Redesigning a nanobody against a HEAT repeat protein

The starting design is a 115-residue nanobody that lies across the helices of a HEAT repeat domain-containing protein from Microcoleaceae, using both its CDR loops and its framework. The structures are computed, and every effect on binding comes from a calculated interface score rather than an experiment. Numbering runs sequentially along each chain, not by an antibody scheme.

Target: SHSYVRSSAADALGKIGDEKAIPGLLKLLEDSHSYVRSSAADALGKIGDEKAIPGLLKLLEGLDYYVRSSAADALGKIGDVKAIPGLLKLVEDSDSGVRWSAADALGNIAKHHTEKVALHLPELLNLIPSTSGKEVHRAILAIQAACKYYNYEIRQLSLTPESSKTNNSAGQTINIEKVGNLNTGTVNVKGDQVGTQQNIHPKN

Starting nanobody: QVQLVESGGGLVQAGGSLRLSCAASGFENPIYSFAWYRQAPGKEREWVAAIYRRGNKIKYADSVKGRFTISRDNAKNTVYLQMNSLKPEDTAVYYCYVYGEKSYWGQGTQVTVSA

A model of the two together, with the target as the first chain:
Amino acid sequence: SHSYVRSSAADALGKIGDEKAIPGLLKLLEDSHSYVRSSAADALGKIGDEKAIPGLLKLLEGLDYYVRSSAADALGKIGDVKAIPGLLKLVEDSDSGVRWSAADALGNIAKHHTEKVALHLPELLNLIPSTSGKEVHRAILAIQAACKYYNYEIRQLSLTPESSKTNNSAGQTINIEKVGNLNTGTVNVKGDQVGTQQNIHPKN
Amino acid sequence: QVQLVESGGGLVQAGGSLRLSCAASGFENPIYSFAWYRQAPGKEREWVAAIYRRGNKIKYADSVKGRFTISRDNAKNTVYLQMNSLKPEDTAVYYCYVYGEKSYWGQGTQVTVSA
């Protein structure tokens, strides 16, 4: 009944960052109170150990947007590629705040695993005409920035929230032939036939 | 009974400021987290800002970062949204959201930003 005390303890353990707290924090991911679950998720993200990933992935499927958002943030801080499939589902979440958290998390993972996240650019581009277009645009920009950081060349995408209105032209291909080493051709927005060969190379 | 009372909306010219308030009452426990959402005509409700864990964590949507500030008064169970440098794109009904044992939404307050 002392959920406030348990959430405060989780916050404190996260600040300390001791790996010895991980087993207890993992138990708190299953706490009956959403405050405790979200605090545990944030603490595990601060510790940054991949042992937390399975429990955090389960939280992405929960009912509370705060818990889903906290889990996405934590997965982004851990930065492991194992989170990519779950975060991609969350980009289409019904809650826009959760979608923002998922996009940020993908960008954070891209900082260290640029090639593996960038392979999902065609899927992300296909989502721009949807209700998640702003959040998808954010994720694409984060991936592009990460590519520059790691000397990967990724072509600039002409994709702002305002410019996405042209996607209503019935599946017209967005021009991403300037997406550096990721694309050897054109990517169809709805597509599955063009631009399917993608190689990510360090730029010499 | 649980009540969320929003106030502070209105008409303002671009570049101006408004301060939204949401006073929460009828809760048995202190409110842990608040959020603000907004909905423009013909668009889905979108998240704007949140203040988590009694103030320990604050997040903003990219579109408002640097212009909006969320804060809270724990003694009054009240969350605030200070909106500066307002743009016509900020025109929307703004909703208070309380994250707790159950989720609660306010009735909304209209913010209109004229060019």

Binder Tyr32, in CDR1, rests on target Tyr35. In CDR2, Arg53, Lys57 and Lys59 reach an acidic strip formed by target Asp11, Asp42 and Asp73. In CDR3, Tyr97 and Tyr99 meet target Tyr65 and Tyr66, respectively. The framework lays Trp47 against target Trp100 and pairs Glu44, Glu46 and Asp62 with target Arg99, Lys134 and Arg138. Each candidate alters the nanobody and is compared with the baseline, the best design so far.

1. Y32I+Y52K+R54I+Y97I increases predicted affinity by a large margin and becomes the baseline. In CDR2, Tyr52 only packed on target Tyr66; Lys52 keeps that contact and adds a salt bridge to target Asp42 and a hydrogen bond to target Ser70. Position 54 moves from target Tyr4 to Asp11. Ile32 stays on target Tyr35 but loses the hydrogen bond to target Ser39, while Ile97 only grazes target Tyr65. A lysine suits the acidic strip, although no single change can be credited.

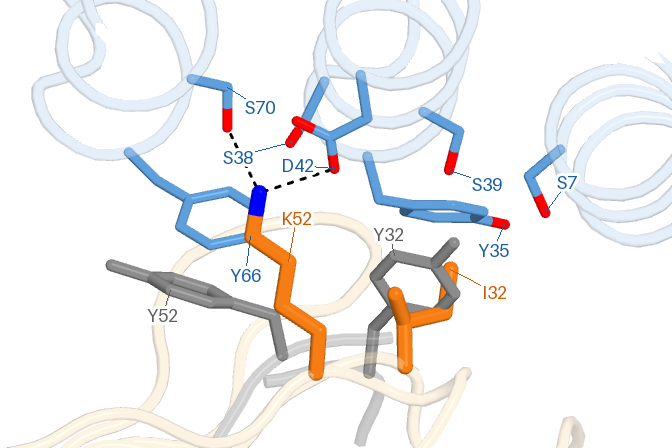
Y32I and Y52K near target Tyr35, Asp42, Tyr66 and Ser70, with old side chains gray, new ones orange and target residues blue. Each close-up shows one of several predicted models, with close polar atoms joined by dashes; a bond that most other predictions lack is treated as absent in the text.

2. With Y99L, predicted binding is much weaker, so the baseline stays. Leucine in this CDR3 position touches target Tyr65 and Tyr66, just as tyrosine did, so the contacts alone do not explain the drop. A flat aromatic ring may fit against those two rings better than a branched aliphatic side chain.

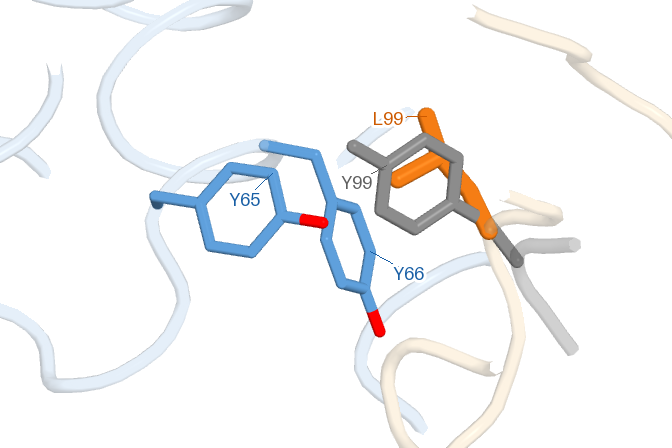
Y99L beside target Tyr65 and Tyr66.

3. Y99P+E101Y scores far below the baseline and is dropped. Previously, binder Tyr99 lay on target Tyr65 and Tyr66, and Glu101 brushed target His33, Ser34 and Tyr35. The new complex cannot be placed reliably, so there are no contacts to compare. Proline removes the aromatic ring and restricts the CDR3 backbone, but the second change could also contribute.

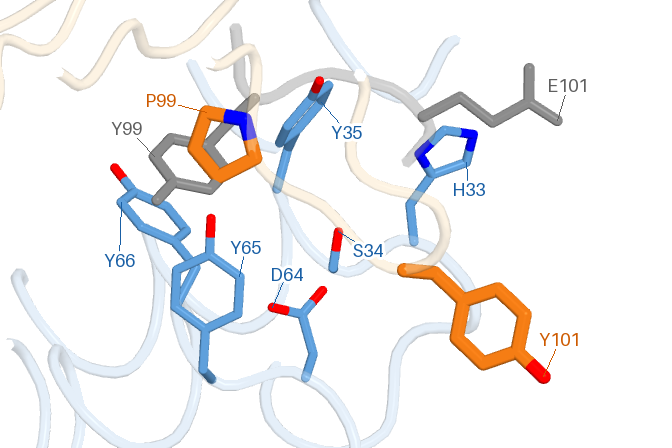
Y99P and E101Y with target His33, Ser34, Tyr35, Tyr65 and Tyr66.

4. I32R is predicted to bind better and is carried forward. Isoleucine only packed on target Tyr35. Arginine keeps that contact, hydrogen bonds to target Ser39 and forms salt bridges with target Asp11 and Asp42. Its length and positive charge probably explain the gain, which comes even though binder Lys52 and Lys59 lose hydrogen bonds to target serines.

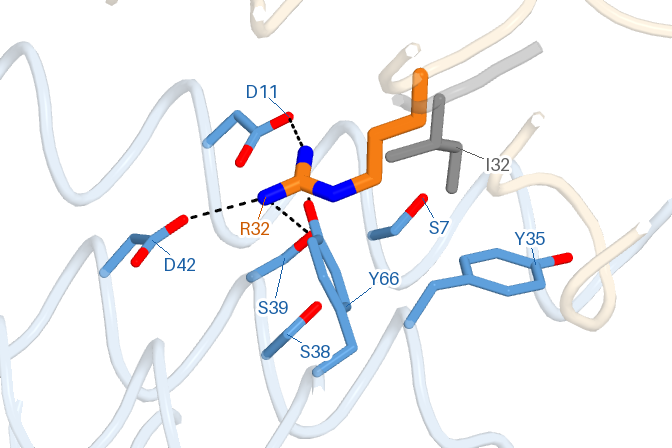
I32R among target Asp11, Tyr35, Ser39 and Asp42.

5. Predicted affinity decreases with I97M+Y99R, and neither change is kept. Methionine, like isoleucine, hardly reaches target Tyr65. Arg99 stays on target Tyr66 and adds a salt bridge to target Asp64 and a hydrogen bond to target Ser34, while binder Tyr37 loses its packing on target Asp95. The new polar contacts may not repay the loss of the aromatic ring, though either change could be responsible.

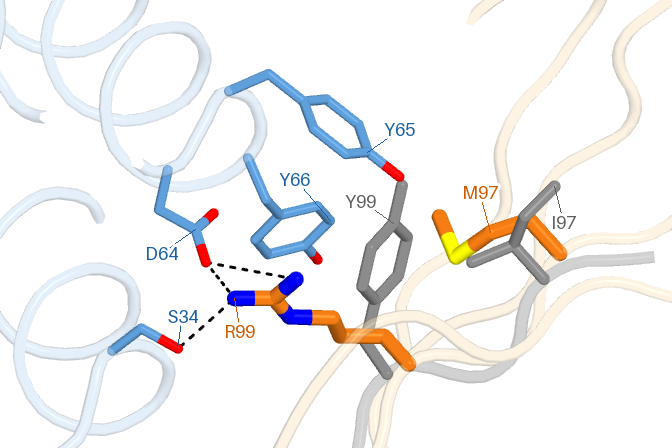
Y99R and I97M near target Ser34, Asp64, Tyr65 and Tyr66.

6. N29I+I97Y is predicted to bind much worse, leaving the baseline in place. In CDR1, Ile29 keeps the asparagine's contact with target Tyr4 and adds target Tyr35. Tyr97 packs on target Tyr65, which isoleucine only skimmed. However, binder Arg32 loses its salt bridge to target Asp11 and its hydrogen bond to target Ser39, suggesting that the extra packing disturbs a neighbouring part of the interface.

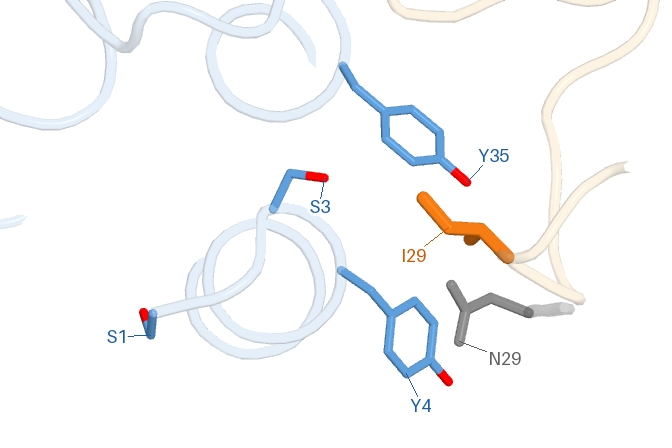
N29I near target Tyr4 and Tyr35.

7. For E28I+N29F+R32Y+R53P, predicted binding is far weaker, and the candidate is set aside. Tyr32 retains only the packing on target Tyr35, giving up arginine's links to target Asp11, Asp42 and Ser39. Phe29 leaves target Tyr4, as does binder Pro30, and Pro53 loses arginine's faint contact with the same ring. Position 28 has no stable contact before or after. The losses are too widespread to assign to one change.

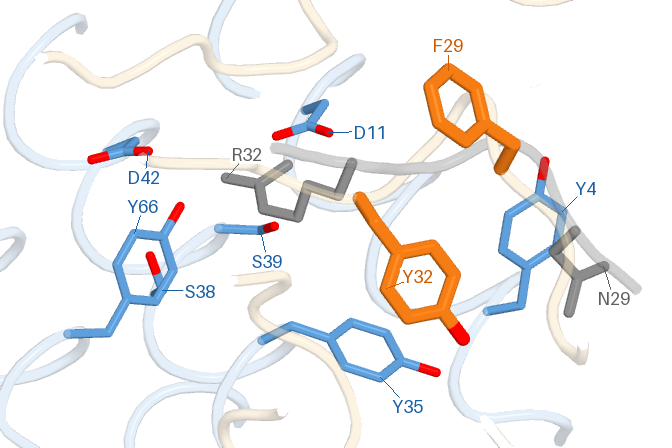
R32Y and N29F near target Tyr4, Asp11, Tyr35, Ser39 and Asp42.

8. Y99F+S103N scores above the baseline and replaces it. Binder Tyr99 was touching only target Tyr66, whereas Phe99 lies against both Tyr65 and Tyr66. Asn103 packs on target Tyr65, which serine scarcely reached, and binder Arg32 trades packing on target Tyr35 for a hydrogen bond to target Tyr66. Closer coverage of the tyrosine pair is a plausible cause, with the credit undivided between the changes.

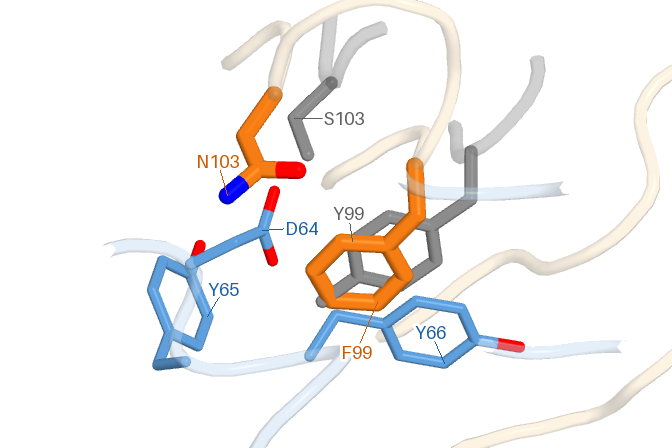
Y99F and S103N beside target Asp64, Tyr65 and Tyr66.

9. N29L decreases predicted affinity and is not kept. Leucine packs on target Tyr4 as asparagine did, but the nanobody shifts on the target. Binder Arg32 loses its contacts with target Ser39 and Asp42, and new ones elsewhere, such as binder Trp105 on target Tyr65, apparently do not compensate. Position 29 may matter through how it seats CDR1.

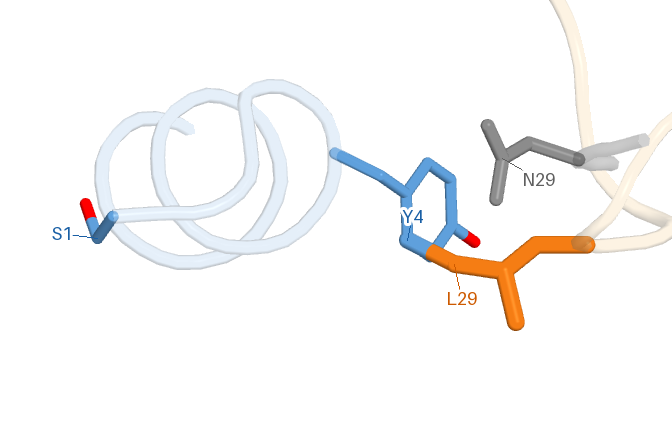
N29L beside target Ser1 and Tyr4.

10. R32Y+N56G leaves predicted binding about the same, so the baseline stands. Arg32 had bonded to target Asp11, Asp42, Ser38, Ser39 and Tyr66; tyrosine makes no lasting contact, and neither residue at CDR2 position 56 does. The nanobody shifts, with binder Lys52 gaining hydrogen bonds to target Tyr66 and Ser70, and binder Asn103 one to target Asp64. These may offset the loss, so Arg32 is not indispensable in every arrangement.

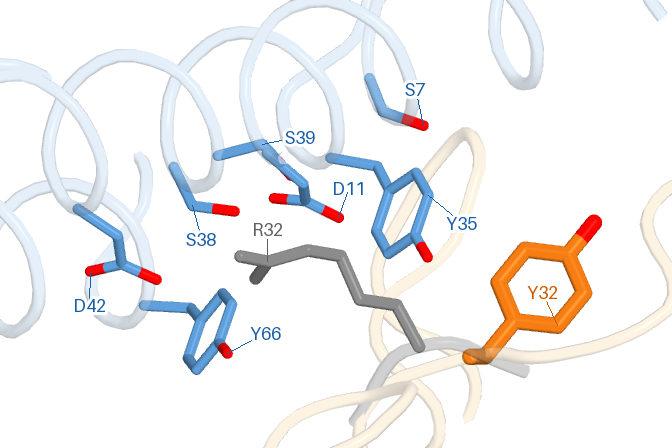
R32Y near target Asp11, Ser38, Ser39, Asp42 and Tyr66.

11. With G55L+E101D, predicted binding is stronger, and this becomes the baseline. Gly55 in CDR2 had no side chain and no stable contact. Leucine settles against target Asp11, Gly14, Lys15, Asp42 and Ala43, where glycine and alanine leave room for a nonpolar group. The shorter Asp101 gives up glutamate's packing on target His33 and only brushes target Tyr35. Leu55 is the likelier source of the gain, although it is not tested alone.

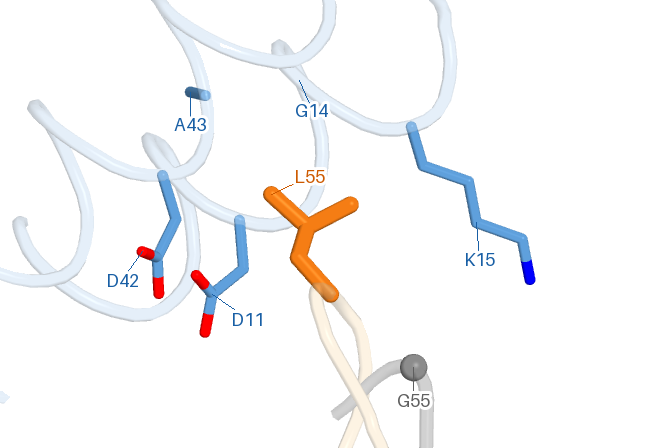
G55L among target Asp11, Gly14, Lys15, Asp42 and Ala43.

12. N29L+S33N scores below the baseline and is discarded. Leu29 preserves the packing on target Tyr4, and Asn33, also in CDR1, adds a hydrogen bond to the target Tyr66 that serine packed against. Meanwhile, binder Arg32 moves toward target Tyr4, Ser7 and Ser8, losing its hydrogen bond to target Ser38 and its salt bridge to target Asp42. That exchange may be the cost.

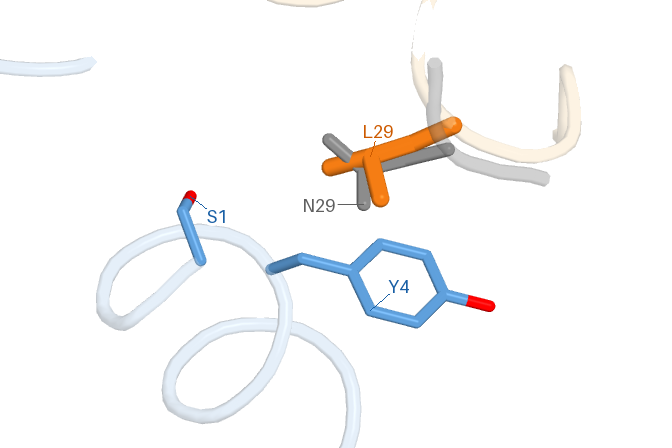
N29L with target Ser1 and Tyr4.

13. N29L alone, now in the design carrying Leu55, is predicted to bind worse and is not adopted. Both asparagine and leucine touch target Tyr4. Binder Lys52 gains packing on target Asp42, binder Lys59 gains a hydrogen bond to target Ser69, and no contact is lost. The contacts do not explain this result, but they show that displacing Arg32 cannot be the whole reason leucine fares poorly.

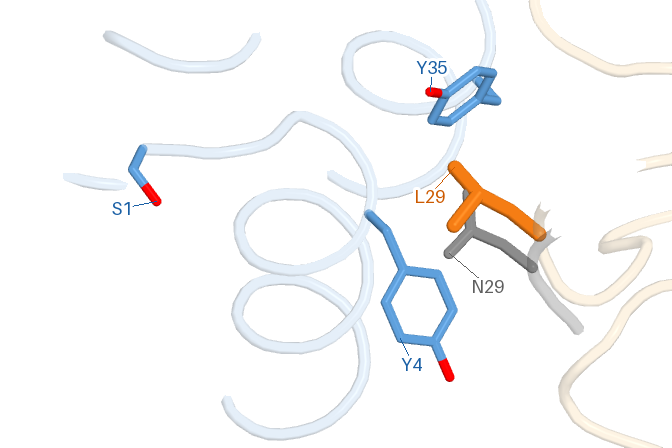
N29L near target Ser1, Tyr4 and Tyr35.

14. Predicted affinity decreases sharply with I97Y+G100S, so the baseline holds. Tyr97 turns a glancing contact with target Tyr65 into packing. Gly100 skimmed target Ser34 and Tyr35, and serine skims only the latter. Binder Phe99 spreads onto both, while binder Arg32 loses its links to target Ser38, Ser39 and Asp42. Added bulk in CDR3 may reseat the loops, though the two changes cannot be separated.

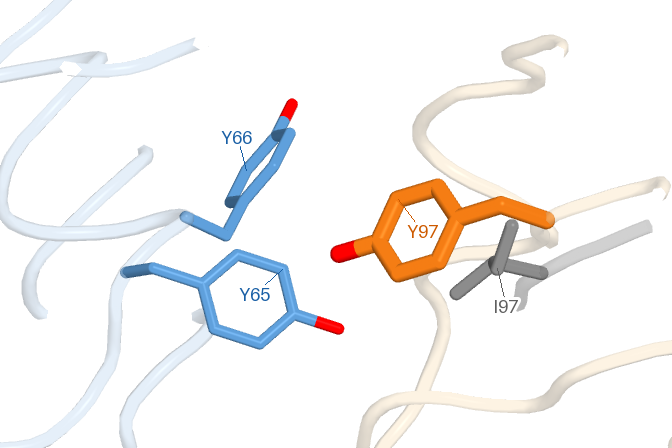
I97Y beside target Tyr65 and Tyr66.

15. N29I gives weaker predicted binding and is left out. Isoleucine extends asparagine's packing on target Tyr4 to include target Tyr35, while binder Arg32 loses its hydrogen bond to target Ser38. As with leucine, a more hydrophobic side chain does not help, perhaps because asparagine better supports the shape of CDR1.

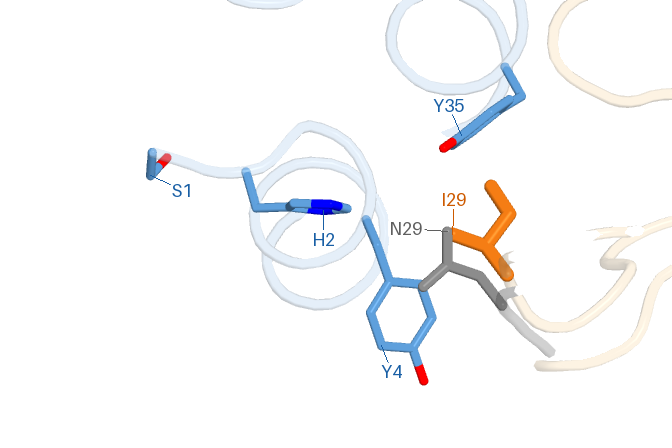
N29I near target Ser1, His2, Tyr4 and Tyr35.

16. N29D+K59R+F99W+N103V scores far below the baseline and is not kept. Asp29 stays on target Tyr4 and hydrogen bonds to the backbone of target Ser1. Arg59 keeps lysine's contacts with target Asp73 and Trp100 but loses the hydrogen bond to target Ser101. The larger Trp99 leaves target Tyr65 and spreads over target Ser34, Tyr35, Tyr66 and Val67, while Val103 stays on target Tyr65. Binder Arg32 again loses target Ser38, Ser39 and Asp42. No one change can be blamed.

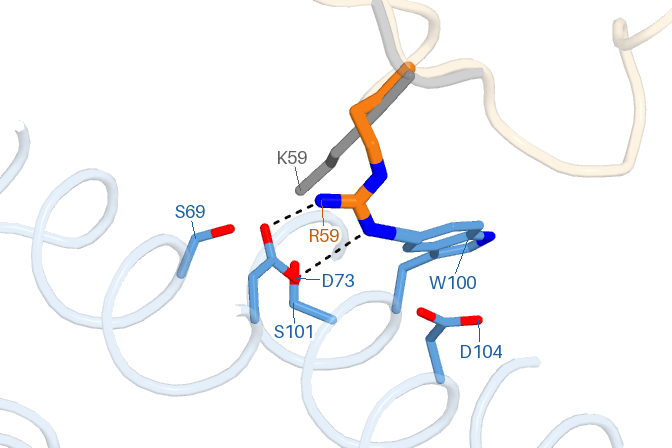
K59R near target Ser69, Asp73, Trp100 and Ser101.

The best design overall is candidate 11, which carries Y32R+Y52K+R54I+G55L+Y97I+Y99F+E101D+S103N relative to the start. It is predicted to bind far better than the starting nanobody, and its interface is modelled with confidence.

Final nanobody: QVQLVESGGGLVQAGGSLRLSCAASGFENPIRSFAWYRQAPGKEREWVAAIKRILNKIKYADSVKGRFTISRDNAKNTVYLQMNSLKPEDTAVYYCIVFGDKNYWGQGTQVTVSA

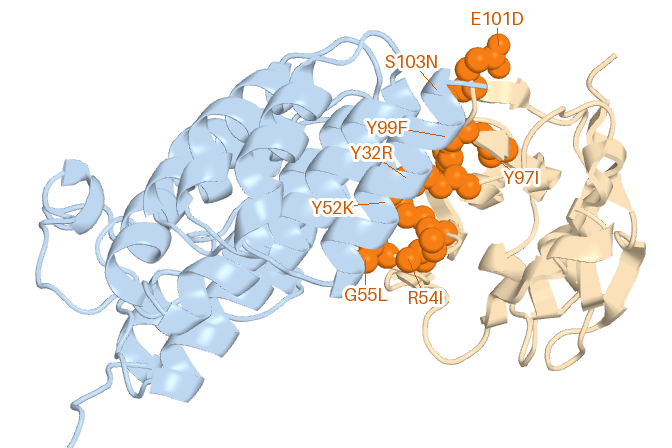
The whole final complex, with the target pale blue, the binder pale orange and side chains that differ from the start as orange spheres.

The predictions favor long, positively charged side chains along the target's acidic strip: binder Arg32 at Asp11 and Asp42, Lys52 at Asp42, and Lys59 at Asp73. Of these, only Arg32 shows a gain in isolation, and one shifted design does about as well without it. Beside the strip, they favor aliphatic packing, with binder Ile54 on target Asp11 and Lys15, and Leu55 over target Gly14 and Ala43.

At target Tyr65 and Tyr66, the predictions favor phenylalanine or tyrosine at binder position 99, accompanied in the best design by Ile97 and Asn103. The framework contacts, including Trp47 on target Trp100 and the acidic residues facing target Arg99, Lys134 and Arg138, persist but are never tested directly.

The predictions argue most clearly against leucine at binder position 99 and leucine or isoleucine in place of Asn29. Proline, arginine or tryptophan at 99, and restoring tyrosine at 97, also fare poorly, though only in combinations. Extra contacts alone are a poor guide to predicted affinity, especially when they come with Arg32 being pulled from its partners.